Engineer: One serine stands out at this site, the one where acyl carrier proteins normally carry their phosphopantetheine arm. Our target is the acyl carrier protein from Acidimicrobiales: MSDDTFAWVRAQLAGVLGLPEDDIARGSRLADDLDADSIDLIEVVNKAEVAFGIEIPEDDLYDIESVDEFVQLVDARRTDA

The starting nanobody, numbered sequentially rather than by an antibody scheme, is: QVQLQESGGGLVQAGGSLRLSCAASGSSSRVIEMGWYRQAPGKQRELLASIDLFMRKKYADSVKDRFTISRDNAKNTVYLQINSLKPEDTAVYYCNSLRFSPAQGYEEYWGQGTQVTVSS

Predicted complex (target, then binder):
């Protein structure tokens, strides 16, 4: 679990959600804590795919609840690329 | 293009139950939300239930205690369990999906519908 990936994801979530980066922790729940909706998550997914040249399978997104779970998913795809 | 196919409709006695299925296929887009609507003759299409990417569910008040939406992530299939059916539930039931792709943006897709007929 790369600190680099977390820092990047936190910055994107902050921009998409209009939140300070300091309000976003690995344990934050995307919907319940940060008030993200499905559109917000898909926007960050698309940004990650472009920024890192990866593909994130749709099936992997359905179980994502927390920031850390999403970071792990992005890390896994970056390692496979 | 996304294709949605409903199944599970039919003729059922009042008080009975059906399980409707909606399978999605052929897509380069990502699901945002899937849902079920119905339309009776001469009436407007009404939303019954939806489920989003976070598995959060919403229901119309008229069906909240009788209908249940669920999703099978591995098969991209959404279900609607419809219990305690009444003659006024007679309608064509439609599956709907809101999707996003970079090339197309946000798009809404509909299935062709499955008839549910509830006899008294």
């Amino acid at each position: 679990m790369s600190d680099d990936t977390f820092a990047w994801v936190r910055a994107q979530l902050a921009g998409v959600l209009g939140l300070p980066e300091d309000d976003i922790a690995r344990g934050s729940r995307l919907a319940d804590d940060l008030d993200a909706d499905s559109i917000d998550l898909i926007e960050v997914v698309n940004k990650a795919e472009v920024a890192f040249g990866i593909e994130i399978p749709e099936d992997d997104l359905y179980d994502i609840e927390s920031v850390d779970e999403f970071v792990q998913l992005v890390d896994a795809r970056r390692t496979d690329a | 293009q996304v294709q949605l196919q409903e199944s599970g409709g039919g003729l059922v006695q009042a008080g009975g139950s059906l399980r409707l299925s909606c399978a999605a296929s052929g897509s380069s887009s990502r699901v945002i939300e899937m849902g079920w609507y119905r339309q009776a003759p001469g009436k407007q299409r009404e939303l019954l239930a939806s489920i989003d990417l976070f598995m959060r569910k919403k229901y119309a008040d008229s069906v909240k205690d009788r209908f249940t939406i669920s999703r099978d992530n591995a098969k991209n299939t959404v279900y609607l369990q419809i219990n305690s059916l009444k003659p006024e539930d007679t309608a064509v039931y439609y599956c709907n999906s809101l999707r996003f792709s970079p090339a197309q943006g946000y798009e809404e897709y509909w299935g062709q519908g499955t008839q549910v007929t509830v006899s008294s």

Analyst: That serine is the target's Ser38. All structures and binding outcomes here are computed, not measured. Each variant is built on and compared with the incumbent, the best design so far.

Engineer: Do Phe54 to Ala in CDR2 and Phe100 to His in CDR3 tighten or loosen the modelled complex?

Analyst: They loosen it greatly, leaving no reliable pose. Phe54 had packed against the target's Leu30, Ala31, Asp37, Ser38 and Leu41, and Phe100 against its Ile42 and Asn46. Lost hydrophobic contact is a likely cause, though the mutations can't be separated.

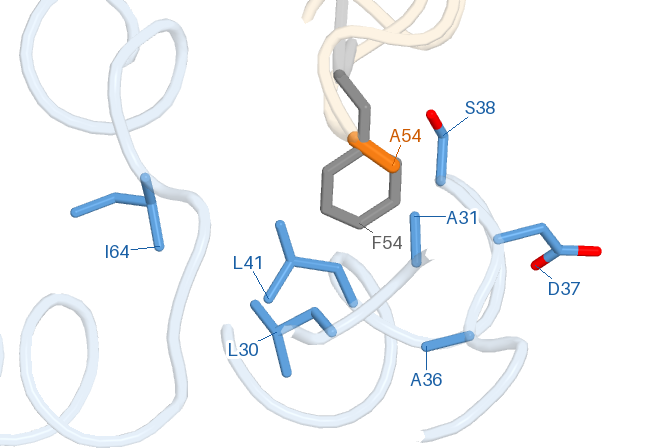
Phe54 to Ala near the target's Leu30, Ala31 and Leu41, with the old side chain gray, the new one orange and target residues blue. These views use one predicted model apiece and draw its polar contacts as dashes; a bond that most other predictions lack is treated as absent in the text.

Engineer: Does Leu53 to Thr, in CDR2, push affinity up or down?

Analyst: Neither, by prediction, so the incumbent stays. Leucine touches the target's Ser38, Leu41, Ile42 and Tyr62, with a backbone hydrogen bond to Ser38. Threonine touches only its Leu61. The contacts don't explain why that costs so little.

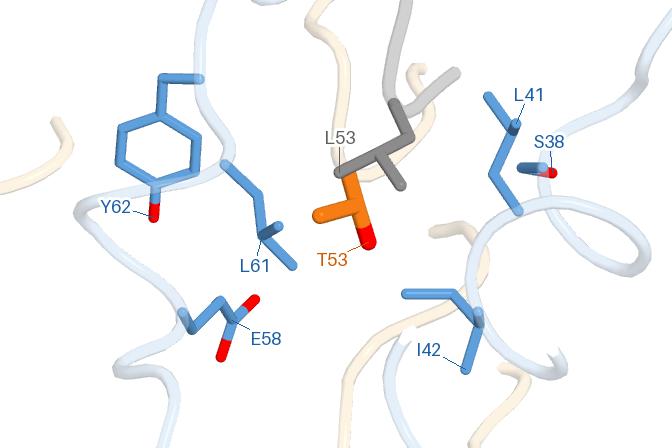
Leu53 to Thr near the target's Leu41, Leu61 and Tyr62.

Engineer: Do Phe54 to Asn, Phe100 to Gln and CDR3's Tyr106 to Asn improve or spoil binding?

Analyst: They spoil predicted binding badly, and no clear pose emerges. Three rings become polar amides, probably poor partners for nonpolar target residues such as Ile39, where Tyr106 rested.

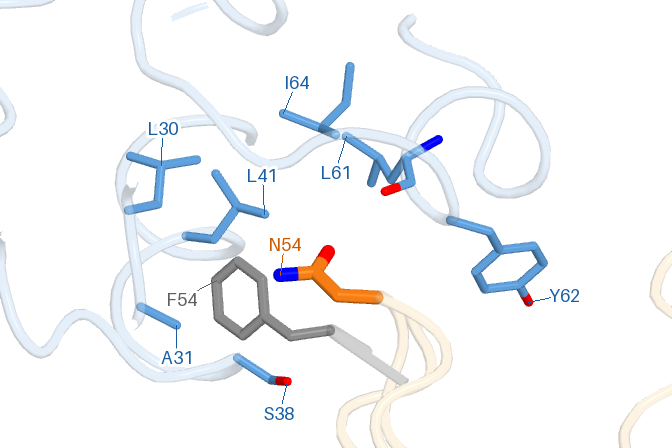
Phe54 to Asn near the target's Leu30, Leu41 and Ile64.

Engineer: Should I expect Ile32 to Thr in CDR1, Leu53 to Ala and Arg99 to Phe in CDR3 to leave binding intact?

Analyst: Expect a change for the worse, with uncertain placement. Ile32 had packed on the target's Ser38 and Ile39, while Arg99 had no steady contact. Trimming two hydrophobic side chains beside that serine may be responsible.

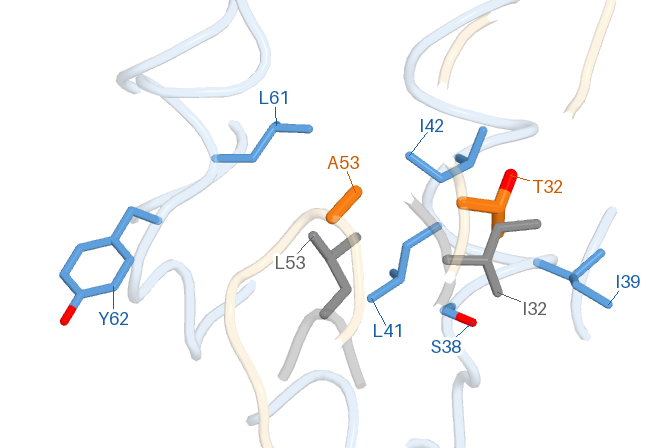
Leu53 to Ala and Ile32 to Thr around the target's Ser38, Ile39 and Ile42.

Engineer: With Leu53 to Trp, Phe54 to Gln and Phe100 to His, would binding suffer?

Analyst: Yes, severely in the model, which finds no dependable arrangement. Both phenylalanines are gone again, so this says little about tryptophan itself.

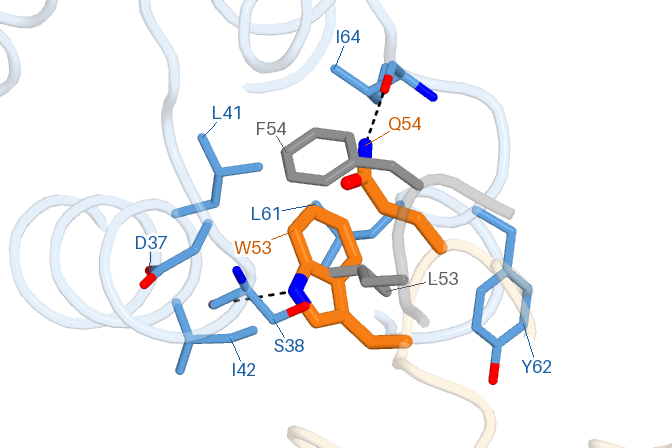
Leu53 to Trp and Phe54 to Gln near the target's Leu41 and Tyr62.

Engineer: Is the complex tighter or looser with Arg30 to His in CDR1, Ile32 to Val and Ala103 to Glu in CDR3?

Analyst: The modelled complex is about as tight, so none is kept. Arg30 packs on the target's Ile42, salt-bridges its Glu49 and hydrogen-bonds its Ile56 backbone. Histidine keeps Ile42, adds Val45 and hydrogen-bonds Glu49, but loses Ile56. Val32 preserves isoleucine's contacts, and Glu103 makes no steady ones. At the target's Glu58, Arg99 gains a salt bridge while Val31 loses a backbone hydrogen bond. The trades may cancel.

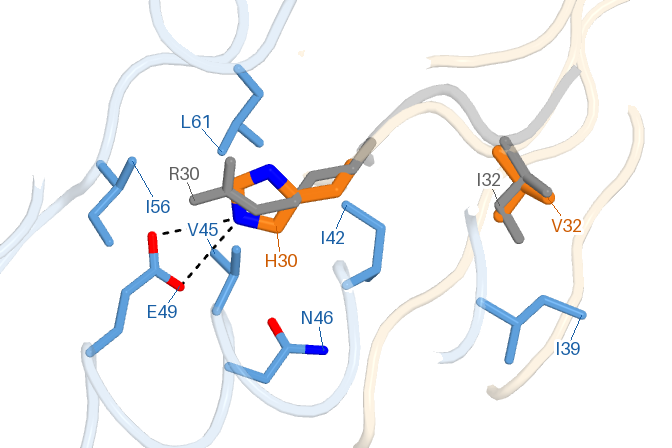
Arg30 to His and Ile32 to Val near the target's Ile39, Val45 and Glu49.

Engineer: Up or down for Leu53 to Asn, Phe54 to Tyr and Phe100 to Arg?

Analyst: Predicted affinity goes far down, with no trustworthy pose. Each mutation brings polarity to a largely nonpolar contact. Tyrosine keeps the ring, but can't be judged in this company.

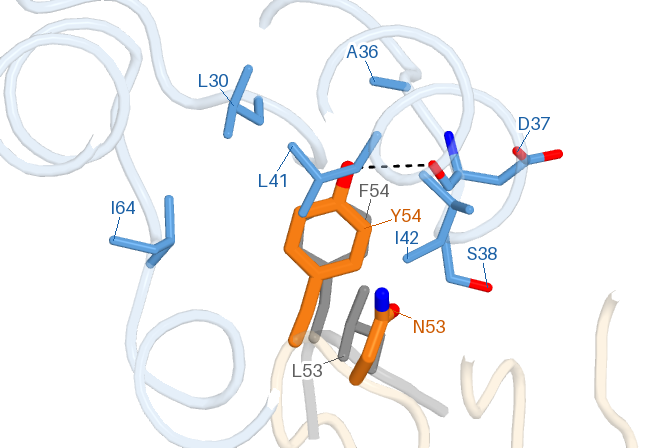
Phe54 to Tyr and Leu53 to Asn near the target's Leu30, Leu41 and Ile42.

Engineer: Does Arg30 to Tyr improve binding or spoil it?

Analyst: It improves predicted binding and becomes the incumbent. Tyrosine hydrogen-bonds the target's Glu49 and Ile56 backbone, and extends packing from its Ile42 to Val45, Glu58 and Leu61. The binder's Ile32 also reaches Ile42. Broader packing with polar bonds retained apparently outweighs the lost salt bridge.

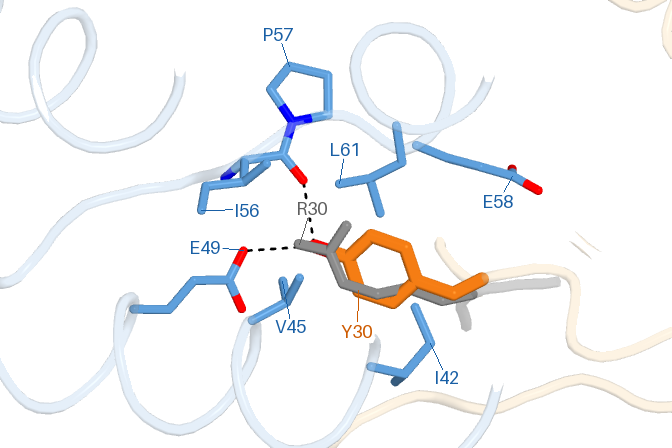
Arg30 to Tyr among the target's Val45, Glu49, Ile56 and Leu61.

Engineer: Do Val31 to Tyr in CDR1 and Arg56 to Tyr in CDR2 leave binding intact?

Analyst: They change it much for the worse in the prediction, and the pose becomes unreliable. Val31's backbone had bonded to the target's Glu58. Arg56 had packed on the target's Ala31 and bonded to its backbone. Removing that arginine beside an aspartate-rich loop may be the problem.

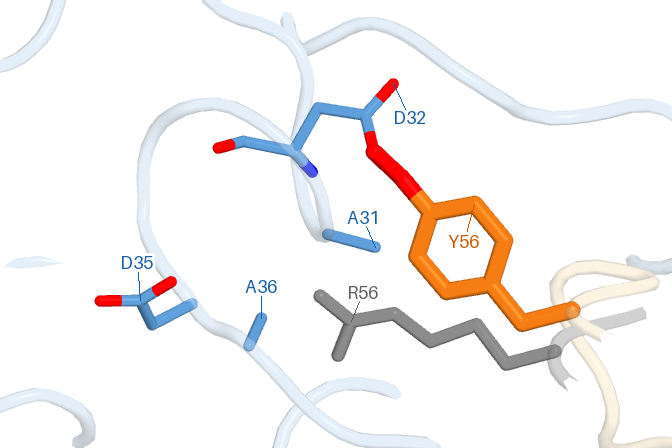
Arg56 to Tyr near the target's Ala31, Asp32 and Asp35.

Engineer: Would binding suffer from Phe54 to Thr alone?

Analyst: Yes, predicted binding collapses, along with confidence in the pose. This isolates position 54: a small, polar side chain presumably can't replace the ring against the target's Leu30 and Leu41.

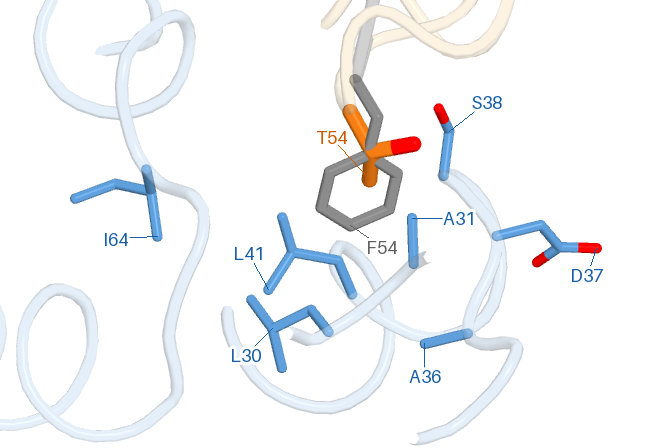
Phe54 to Thr near the target's Leu30, Ala31 and Leu41.

Engineer: Do Val31 to Lys and Ile32 to Tyr tighten or loosen things?

Analyst: They loosen the modelled complex sharply, with no convincing placement. Ile32 had fitted against the target's Ser38, Ile39 and Ile42, where tyrosine may be too bulky. Lysine could share the blame, despite the target's acidic Glu58 nearby.

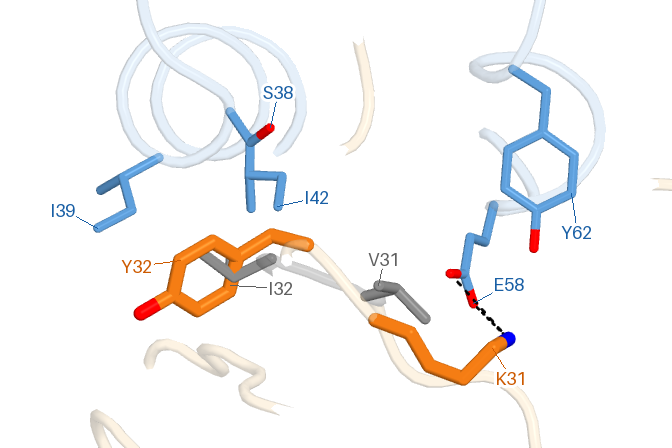
Ile32 to Tyr and Val31 to Lys near the target's Ile39, Ile42 and Glu58.

Engineer: Which way does affinity go with Phe100 to Met and Tyr106 to Leu?

Analyst: Up, by prediction, and both carry forward. Met100 keeps the target's Ile42 and trades its Asn46 for Ile39, which Leu106 also touches, as tyrosine did. Flexible, nonpolar chains may fit these isoleucines better than rings do.

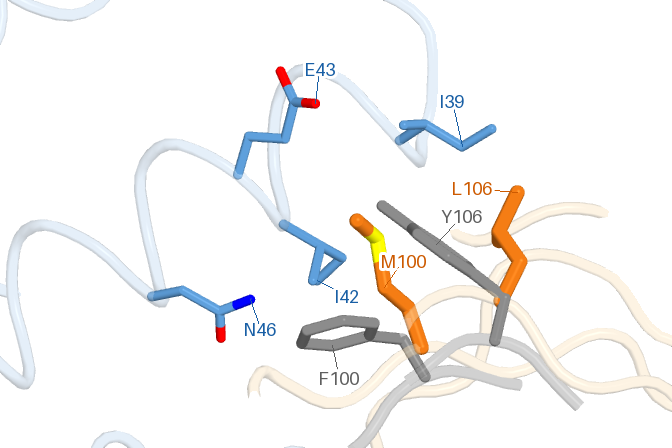
Phe100 to Met and Tyr106 to Leu near the target's Ile39 and Ile42.

Engineer: Do Tyr30 to His, Ile32 to Val and CDR3's Pro102 to Lys help or spoil binding?

Analyst: They help in the model, giving a new incumbent. His30 keeps the hydrogen bond to the target's Glu49 but loses its Ile56 and Glu58, and Val32 gives up its Ile42. Proline touched the target's Asn46; lysine adds Val50 and a salt bridge to Glu49. Leu53 also gains a backbone bond with the target's Asp63. The salt bridge is a plausible contributor, but isn't isolated.

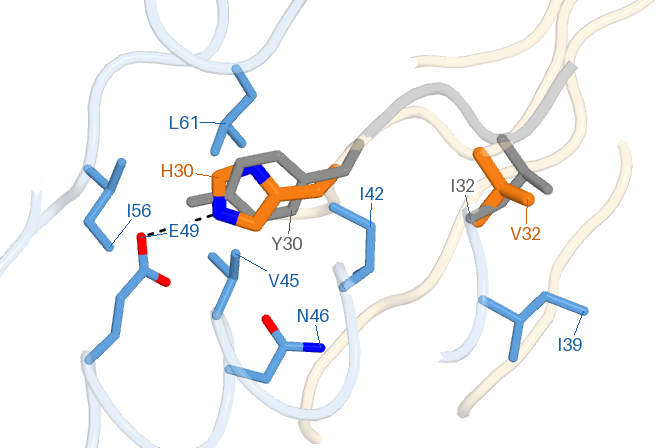
Tyr30 to His and Ile32 to Val near the target's Ile39, Ile42 and Glu49.

Engineer: Should binding survive Asp52 to His in CDR2, Arg56 to Phe and Arg99 to Leu unchanged?

Analyst: No, it is predicted to be far worse, without a credible pose. Asp52 only grazed the target's Ser38, Arg56 packed on its Ala31, and Arg99 salt-bridged its Glu58. Shedding two positive charges against an acidic target could explain it.

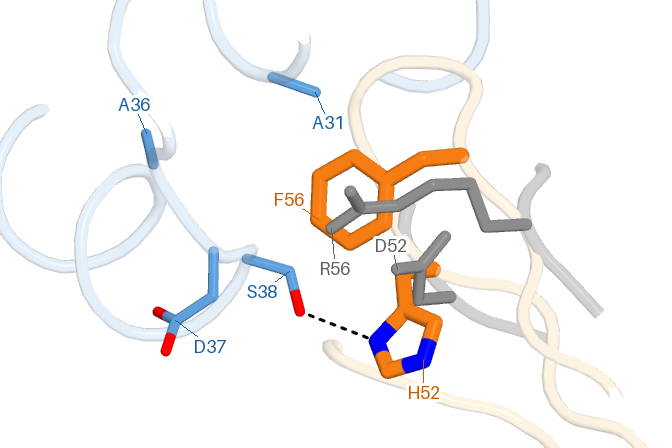
Arg56 to Phe and Asp52 to His near the target's Ala31, Asp37 and Ser38.

Engineer: Would binding suffer with Met55 to Gly and Lys57 to Thr in CDR2, plus Gly105 to Ile in CDR3?

Analyst: No, predicted binding improves, and this becomes the incumbent. Met55 packed on the target's Asp63, which glycine hardly reaches, and positions 57 and 105 make no steady contact before or after. Elsewhere, His30 gains a hydrogen bond to the target's Glu58 as Arg99 loses its salt bridge, and Leu53 shifts its packing toward the target's Leu41 and Leu61. The benefit may be indirect, perhaps through loop shape.

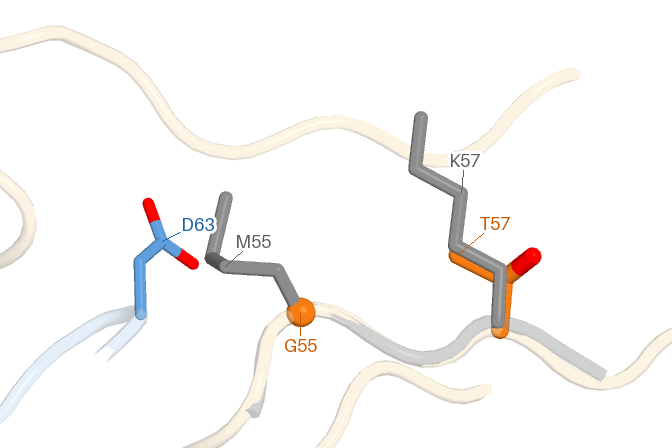
Met55 to Gly and Lys57 to Thr, with the target's Asp63.

Engineer: Tighter or looser with His30 to Phe, Val31 to Tyr and CDR3's Ser101 to Asn?

Analyst: Neither; the prediction is about level, so the incumbent stays. Phe30 packs more widely, reaching the target's Leu61, but loses the hydrogen bonds to its Glu49 and Glu58. Tyr31 adds the target's Tyr62, and Asn101 keeps the backbone bond to its Asn46. Extra packing may offset the lost bonds. Tyrosine being tolerated at 31 also points toward Arg56 in the earlier double-tyrosine variant.

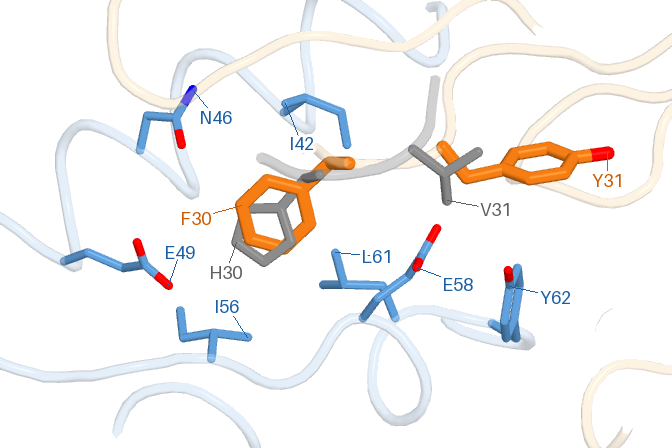
His30 to Phe and Val31 to Tyr near the target's Glu49, Glu58 and Tyr62.

Engineer: Which design comes out best, and what does this target want?

Analyst: The variant that introduced Gly55, Thr57 and Ile105, predicted to bind far better than the start, with a confident interface: QVQLQESGGGLVQAGGSLRLSCAASGSSSHVVEMGWYRQAPGKQRELLASIDLFGRTKYADSVKDRFTISRDNAKNTVYLQINSLKPEDTAVYYCNSLRMSKAQILEEYWGQGTQVTVSS

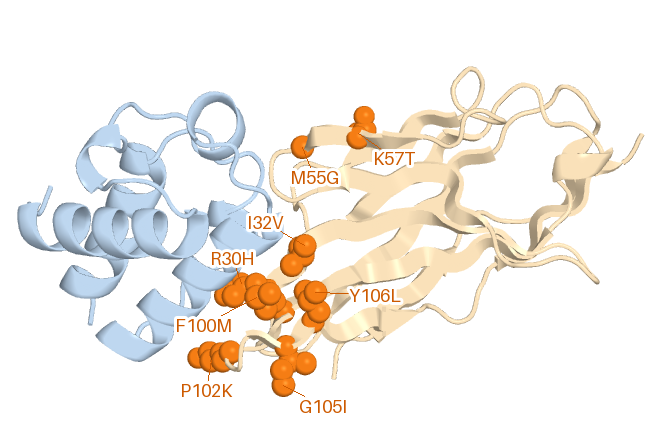
The final complex, target pale blue and binder pale orange, with side chains that differ from the start as orange spheres.

Analyst: The predictions favor nonpolar cover around the target's Ser38. Phe54 lies against the target's Leu30, Leu41 and Ile64, and Leu53 beside it is more forgiving. Valine or isoleucine at 32, Met100 and Leu106 cover the target's Ile39 and Ile42. Position 30 suits a ring that can hydrogen-bond the target's Glu49, such as histidine or tyrosine. The backbones of binder residues 31, 32, 53 and 101 add hydrogen bonds.

Above all, the predictions favor keeping Phe54, since every variant replacing it fares far worse. More tentatively, because these mutations come in groups, they argue against polar residues at 100, bulky or polar ones at 32, and aromatic replacements for Arg56.